The binder covers a surface made of exposed strand edges, their adjoining loops and part of a helix on a bacterial Fe2OG dioxygenase domain-containing protein. One edge lies at the target's N terminus, and the other comes from much later in its chain.

Target sequence: MHINIIDNYFNREECNQLIELYSRFKYLAEPFYNVIPLKVKDLLPKKFITKINKTTTLINKSKIDWIEVVKWPLGSYKELHYDCQKDTTKLSSITFLNDDYEGGELYFKDETVIKPRVGRAVFFDGNFYEHGVNKVNKKIRWQLTGFYE

Starting 75-residue minibinder: MRIFPGSRDGNEWRFPVEYRDLLTGKLYRYDIVITLNASGEPVLDLEPVDDPSGPTFIVFDLDFLSRLARSRVPR

Modelled complex:
Amino acid sequence: MHINIIDNYFNREECNQLIELYSRFKYLAEPFYNVIPLKVKDLLPKKFITKINKTTTLINKSKIDWIEVVKWPLGSYKELHYDCQKDTTKLSSITFLNDDYEGGELYFKDETVIKPRVGRAVFFDGNFYEHGVNKVNKKIRWQLTGFYE
Amino acid sequence: MRIFPGSRDGNEWRFPVEYRDLLTGKLYRYDIVITLNASGEPVLDLEPVDDPSGPTFIVFDLDFLSRLARSRVPR
Repeated sequence: MHINIIDNYFNREECNQLIELYSRFKYLAEPFYNVIPLKVKDLLPKKFITKINKTTTLINKSKIDWIEVVKWPLGSYKELHYDCQKDTTKLSSITFLNDDYEGGELYFKDETVIKPRVGRAVFFDGNFYEHGVNKVNKKIRWQLTGFYE
Repeated sequence: MRIFPGSRDGNEWRFPVEYRDLLTGKLYRYDIVITLNASGEPVLDLEPVDDPSGPTFIVFDLDFLSRLARSRVPR
């Protein structure tokens, strides 16, 4: 099972820009279970799109299909799941946009838990490897999510 | 990636690693740090040792990391 962890993928200022983008376009966000995603592919500055496409090309020659900034309120979680994206989806990503909350760790079926760090990105095959997010126990968790084909 | 013999301090295990960045070829030194959370789950973190600048692109074998965590921390 191969995962790619990239520390400092976005710096703190860039992570804050993504959270601020969510706030600006919050009226377009729609709840999904216990989280609140905003689709941002058409809203992102080009520098983010270019950097992400360069990364996914390096990993497995995939390109952005879909990107979201996701608000994870206090008490939110996601149990072990596959992403169940399109058959053409080759890669998923989760980027921690903040780390000033408690809980909310990304975990995989074999009990490995990834510590949240601002700007830490994790690229993995979410259709193949079961994963989840531990309950957010304090404050709000902010995540950038991507799917690539 | 090369993982060197680790050390333990209480509920914290540290394993020095050397990793060569795929894009730049630059050698980075990190510690893999494993701690236990309130539920007793091993939590993996990475701490840079000597170069805080720029993105660090690291490929992990998750099955290897899971075995490492199990062999080095109480369950």

Binder strand 5 pairs with target Val113 and Lys115, while strand 6 pairs with target Ile3 and Ile5. Each trial mutates the parent, the best design so far. All structures here are computed, so every effect on binding is a prediction rather than a measurement.

## Trial 1: Position 61

With p.Asp61Lys in place, the binder is predicted to bind better than the starting design. On strand 6, aspartate only grazes target Met1, and lysine grazes Met1 and His2. Nearby, a hydrogen bond to target Thr112 forms from the binder's Leu62 backbone as one from Ser66 disappears. These small shifts do not clearly explain the gain. The variant becomes the parent.

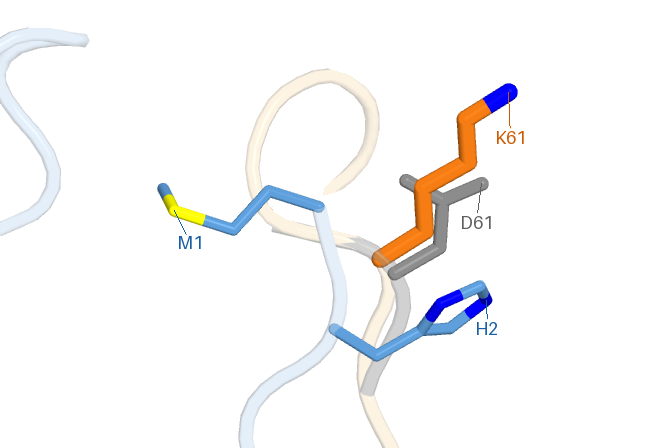
The p.Asp61Lys site beside target Met1 and His2, with the old side chain gray, the new one orange and target residues blue. Each close-up shows one of several predicted models, with close polar atoms joined by dashes; the text goes by what most predictions agree on, which may be fewer bonds.

## Trial 2: Positions 57 and 59

Introduced together, p.Phe57Met and p.Val59Thr improve the predicted affinity. In the loop before strand 6, Phe57 packs against target Ile6 and Ile59; flexible methionine also reaches Asn4 and Leu58. On the strand, threonine keeps valine's branched shape and contact with target His2, while adding a hydrogen bond to Asn4. Either mutation could be responsible, and both are carried forward.

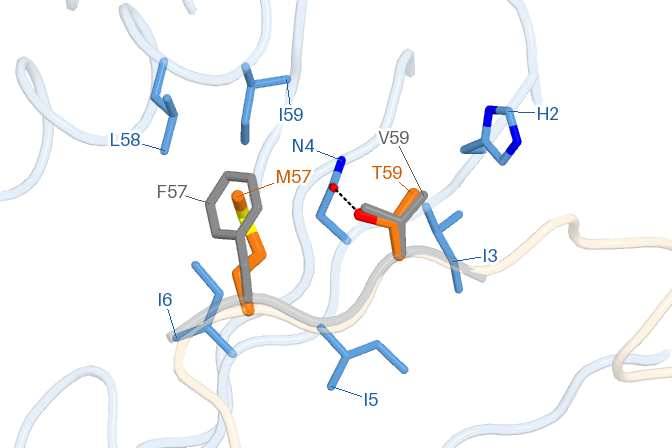
The p.Phe57Met and p.Val59Thr sites with target His2 through Ile6, Leu58 and Ile59.

## Trial 3: Positions 44, 53 and 62

The binder bearing p.Leu44Val, p.Ser53Asp and p.Leu62Met is expected to engage the target more tightly than the parent does. Val44 preserves strand 5's backbone bonds to target Val113 and Lys115. Loop residue 53 loses its faint contact with target Asn8.

In the loop after strand 6, Met62 retains leucine's packing against target Ile3, Phe108 and Tyr129, but trades Thr112 for packing and backbone pairing with Met1. This may extend the strand pairing, although no mutation is tested alone. All three are kept.

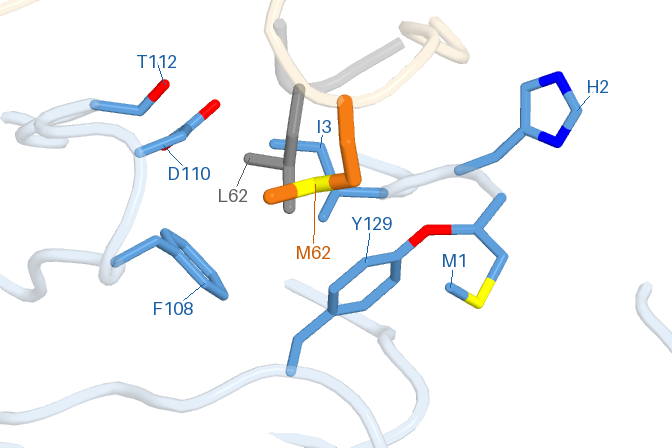
The p.Leu62Met site among target Met1, Ile3, Phe108, Thr112 and Tyr129.

## Trial 4: Position 41

With p.Glu41Arg, the modeled binding is much weaker. On strand 5, Glu41 hydrogen-bonds to target Asn134 despite lying near the similarly charged Glu105. Arginine instead forms a salt bridge with target Glu111, and binder Ser66 loses its bond to the Asp110 backbone. The new charge pair apparently cannot make up for the lost bonds, and the parent stays.

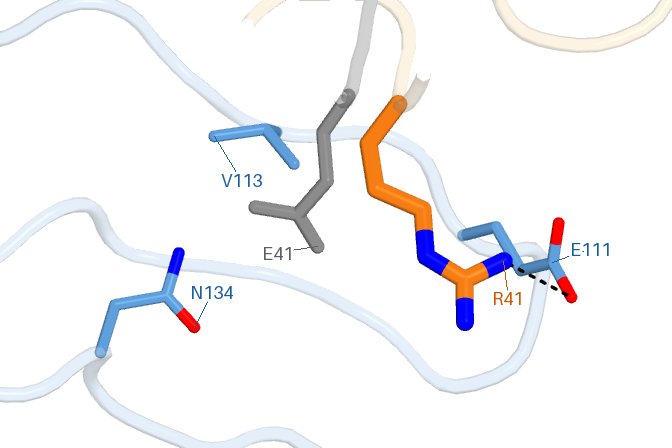
The p.Glu41Arg site with target Glu111, Val113 and Asn134.

## Trial 5: Position 60

Introducing p.Phe60Asn severely compromises the predicted affinity. Phe60, on strand 6, pairs its backbone with target Ile3 and rests its ring on Ile5. The variant cannot be placed reliably on the target, so its contacts are unknown. Small, polar asparagine probably fails to provide the hydrophobic cover this edge needs. Phe60 is retained.

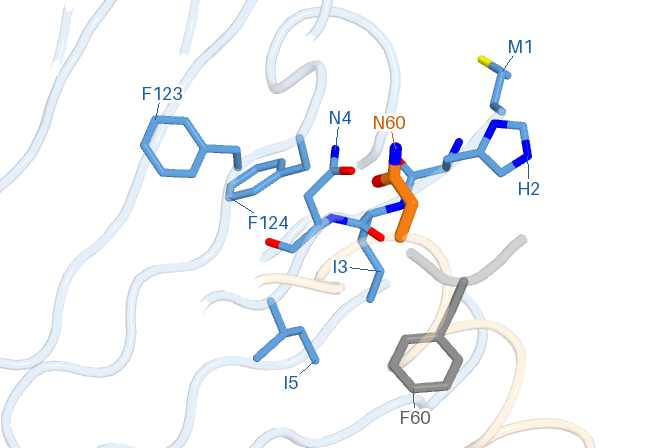
The p.Phe60Asn variant laid onto the parent's pose, near target Ile3, Ile5, Phe123 and Phe124.

## Trial 6: Positions 44 and 62

The binder carrying p.Val44Met and p.Met62Trp is predicted to hold the target far less tightly. Met44 keeps the strand pairing and adds packing against target Ile114. Trp62 still touches target Ile3 and Phe108 but loses Met1 and Tyr129, while binder Asp63 and Ser66 lose hydrogen bonds to Asp110. The rigid indole may be too bulky here, though its effect cannot be separated from that of Met44. Neither mutation is kept.

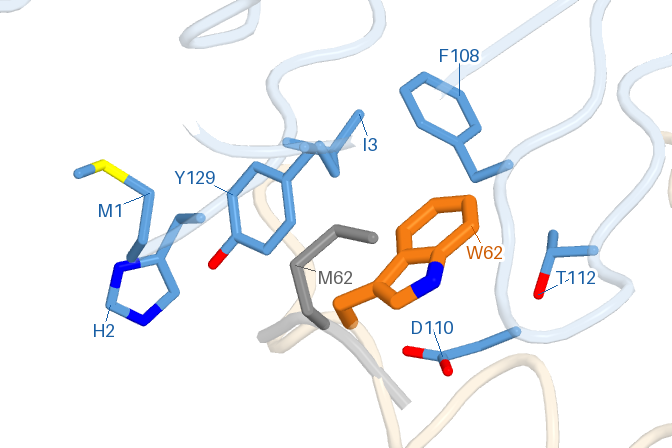
The p.Met62Trp site among target Met1, Ile3, Phe108, Asp110 and Tyr129.

## Trial 7: Position 56

With p.Thr56Val in place, the binder is expected to bind better. Replacing a hydroxyl with a methyl group in this loop exchanges a backbone bond to target Asp7 for glancing contacts with Ile5, Ile6 and Asp7. Neighboring Met57 picks up packing against target Leu58, a contact that comes and goes between models. A better-seated hydrophobic loop may outweigh the lost bond. This variant becomes the parent.

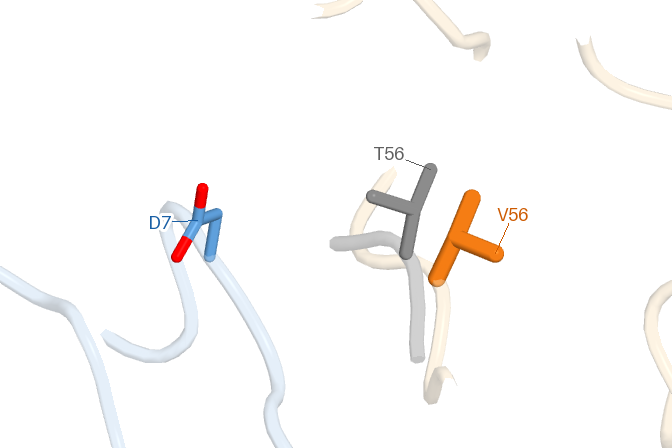
The p.Thr56Val site beside target Asp7.

## Trial 8: Positions 54 and 70

Together, p.Gly54Ala and p.Arg70His sharply reduce the computed affinity. Loop residue Gly54 has no stable target contact, whereas alanine brushes Asp7 and Asn8, and binder Pro55 stops packing against Asn8. On helix 1, Arg70 forms a salt bridge with target Glu111 that the shorter, mostly neutral histidine does not replace. Either site could account for the decline, and the parent is unchanged.

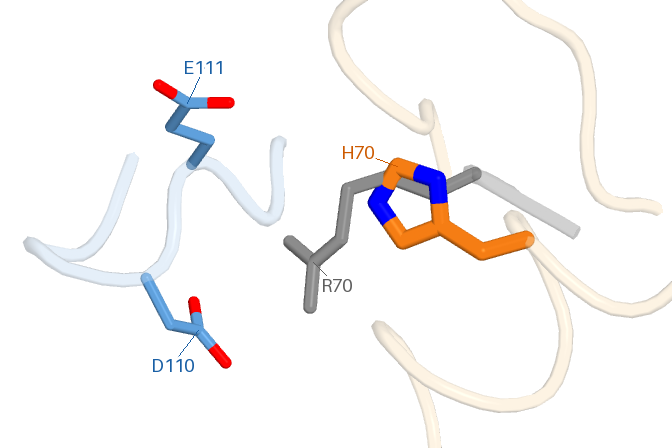
The p.Arg70His site with target Asp110 and Glu111.

## Trial 9: Position 41

The binder bearing p.Glu41Arg, now alongside Val56, is predicted to engage the target much less tightly than the parent. Arginine gives up the bond to target Asn134 and this time packs against Val113. Binder Pro42 and Val56 gain backbone bonds, but Pro55 and Met57 lose packing. Arginine's partner thus varies, while the loss of Asn134 recurs. Glu41 stays.

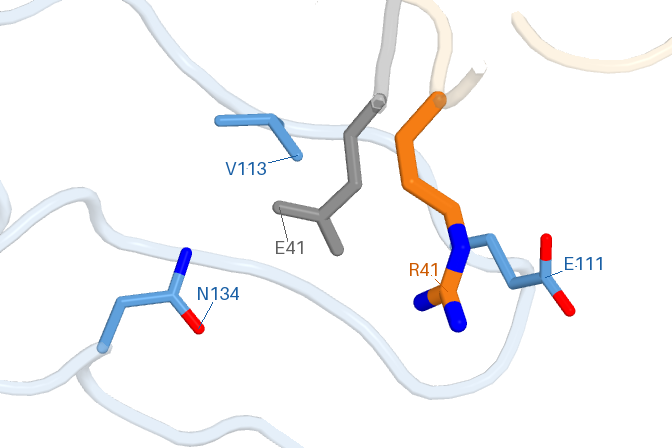
The p.Glu41Arg site in the Val56 background, with target Glu111, Val113 and Asn134.

## Trial 10: Positions 41 and 58

With p.Glu41Arg and p.Ile58Val combined, predicted binding is far worse. Arg41 leaves target Asn134 to pack against Glu111. Val58, one carbon smaller than isoleucine, preserves strand 6's backbone pairing with target Ile5, although binder Met57 loses both Leu58 and Ile59. Arginine alone already causes a large decline, so little can be inferred about valine. Both are discarded.

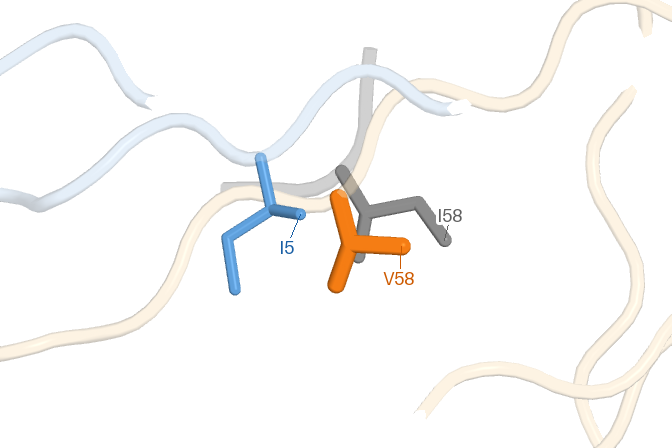
The p.Ile58Val site opposite target Ile5.

## Trial 11: Position 54

Introduced alone, p.Gly54Ala gives a greatly reduced predicted affinity. Alanine again brushes target Asp7 and Asn8. Binder Pro52 gains a backbone bond to Asn8, but Pro55 loses its packing there and Met62 loses its packing on target Met1. Glycine may allow a loop shape that even a methyl group disturbs. This mutation could by itself explain the decline in trial 8, and Gly54 remains.

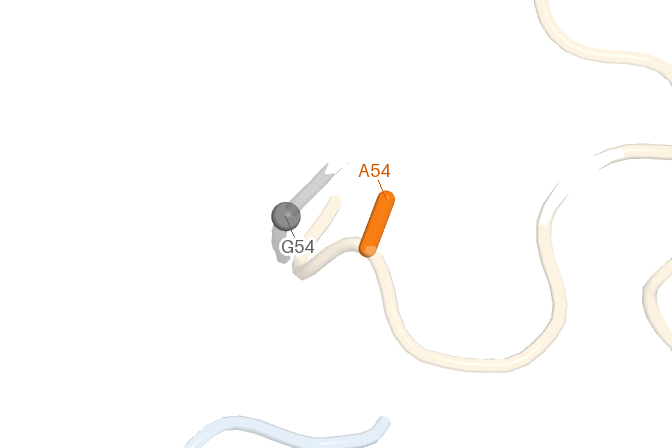
The p.Gly54Ala site, with no target residue close enough to be drawn.

## Trial 12: Position 41

The binder with p.Glu41Leu is modeled as binding far less tightly. Leucine packs against target Glu111 but cannot hydrogen-bond to Asn134 through its side chain. Since a neutral residue also fares poorly, arginine's positive charge is unlikely to be the whole problem. Losing glutamate's polar contact is a plausible common cause. The parent is retained.

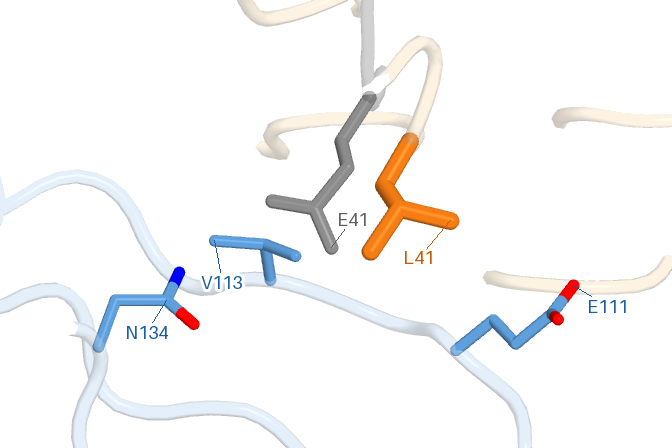
The p.Glu41Leu site with target Glu111, Val113 and Asn134.

## Trial 13: Position 46

With p.Leu46Met in place, the binder is predicted to bind worse. Both residues, on strand 5, pack against target Ile5 and make a backbone hydrogen bond to Arg120, so the contacts do not explain the difference. Branched leucine may simply fit better than the more flexible methionine, and it is kept.

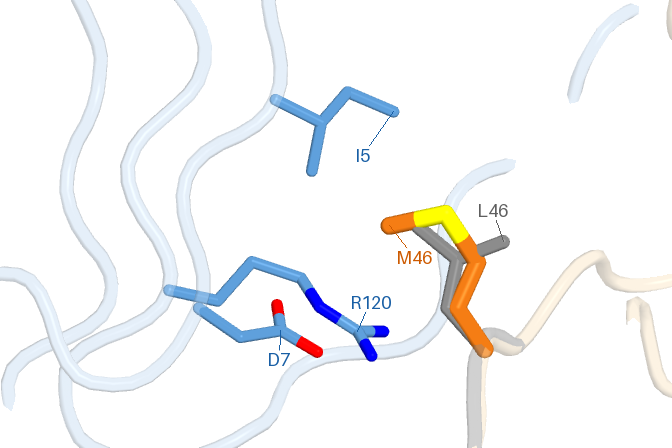
The p.Leu46Met site with target Ile5, Asp7 and Arg120.

## Trial 14: Positions 41, 63 and 65

Introducing p.Glu41Arg, p.Asp63Asn and p.Leu65Ile markedly lowers the expected affinity. Arg41 again exchanges target Asn134 for a salt bridge with Glu111. Loop residue Asn63 keeps the backbone bond to target Asp110 while removing a close pairing of negative charges. On helix 1, Ile65 packs against target Thr112 as leucine does. Any benefit from these two may be masked by Arg41, and none of the three is adopted.

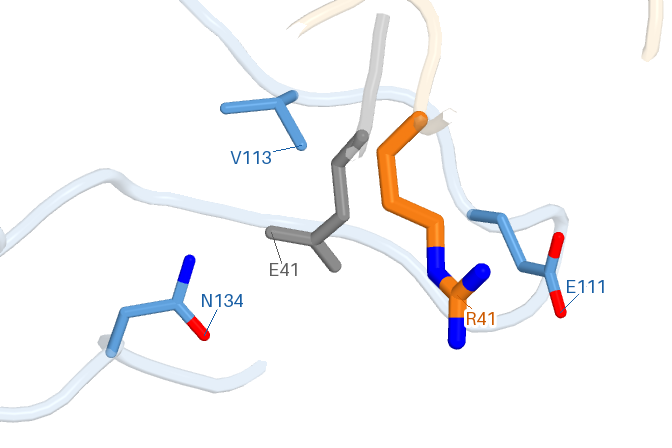
The p.Glu41Arg site in the triple variant, with target Glu111, Val113 and Asn134.

## Trial 15: Positions 58 and 70

The binder bearing p.Ile58Val and p.Arg70His is predicted to engage the target less tightly than the parent does. Val58 maintains the backbone pairing with target Ile5. His70 touches target Glu111 without forming arginine's salt bridge, and binder Ser66 loses a hydrogen bond to Asp110. Weaker anchoring of the helix is a reasonable explanation, but valine may contribute. The parent stands.

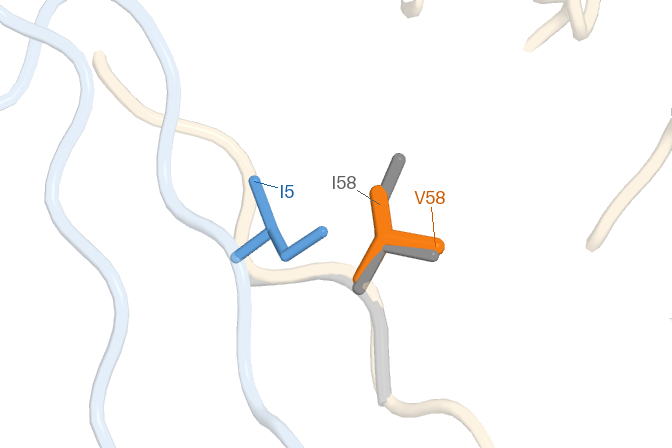
The p.Ile58Val site in the His70 variant, beside target Ile5.

## Trial 16: Position 45

With p.Asp45Gln, the computed binding is much poorer. On strand 5, Asp45 packs against target Lys115 and forms salt bridges with Arg117 and Arg120. Neutral glutamine keeps only the packing. The pose also shifts, costing binder Val44 its backbone bond to Lys115 and Glu41 its bond to Asn134. Aspartate appears to hold the strand in place against this basic patch, and it stays.

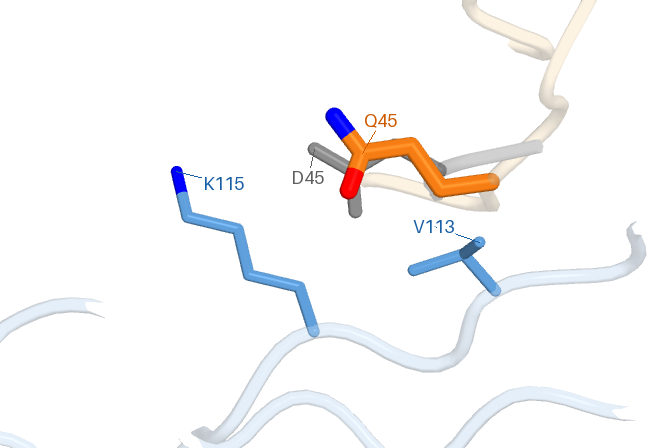
The p.Asp45Gln site with target Val113 and Lys115, showing the parent laid onto the new pose.

## Trial 17: Position 45

Introduced into the parent, p.Asp45Glu greatly compromises the predicted affinity. Glutamate preserves the charge that pairs with target Arg117 and Arg120, yet the variant has no dependable bound pose. Glutamate and glutamine are both one methylene longer than aspartate, which suggests that reach matters here and charge alone is insufficient. Asp45 is retained.

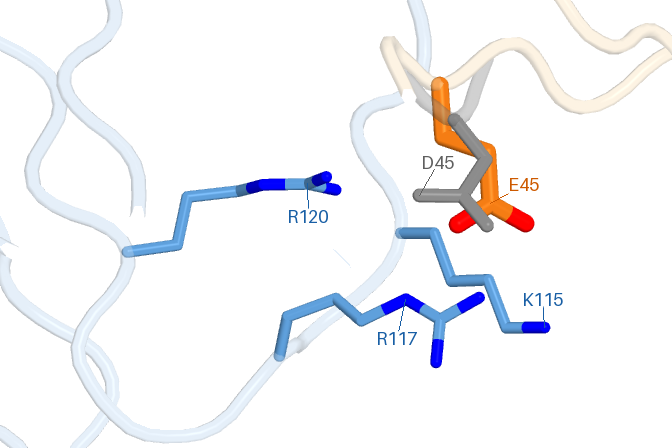
The p.Asp45Glu variant laid onto the parent's pose, with target Lys115, Arg117 and Arg120.

## What the target favors

The best design is the one from trial 7. It carries p.Leu44Val, p.Ser53Asp, p.Thr56Val, p.Phe57Met, p.Val59Thr, p.Asp61Lys and p.Leu62Met. Its interface is modeled with confidence, and it is predicted to bind far better than the starting design.

Final sequence: MRIFPGSRDGNEWRFPVEYRDLLTGKLYRYDIVITLNASGEPVVDLEPVDDPDGPVMITFKMDFLSRLARSRVPR

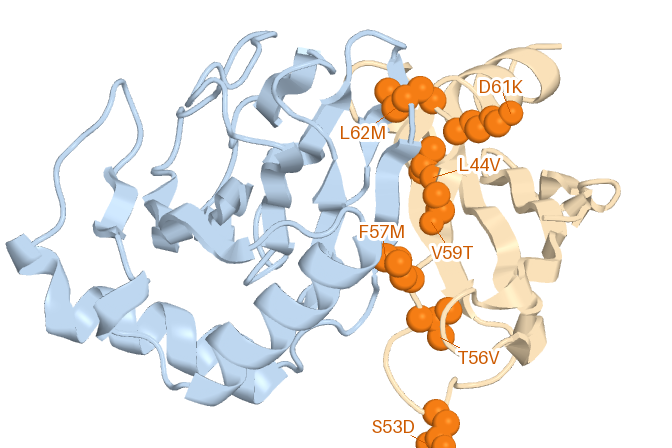
The whole final complex, with the target pale blue, the binder pale orange and side chains that differ from the start shown as orange spheres.

The predictions favor a binder that pairs with both strand edges and covers the hydrophobic residues beside them. Along the target's N-terminal edge, binder Phe60 and Leu46 supply nonpolar packing against Ile5, while Val56 and Lys61 each improve predicted binding with little direct contact. Flexible Met57 and Met62 and hydrogen-bonding Thr59 suit this edge too, although each arrives with other mutations.

Along the other edge, the models favor specific acidic side chains: short Asp45 facing target Arg117 and Arg120, and Glu41 reaching Asn134. More tentatively, they favor Arg70 opposite target Glu111.

The predictions argue against lengthening residue 45, placing arginine or leucine at 41, or giving residue 54 even alanine's small side chain. They also disfavor a small polar residue at 60, methionine at 46 and the combination of Met44 with Trp62.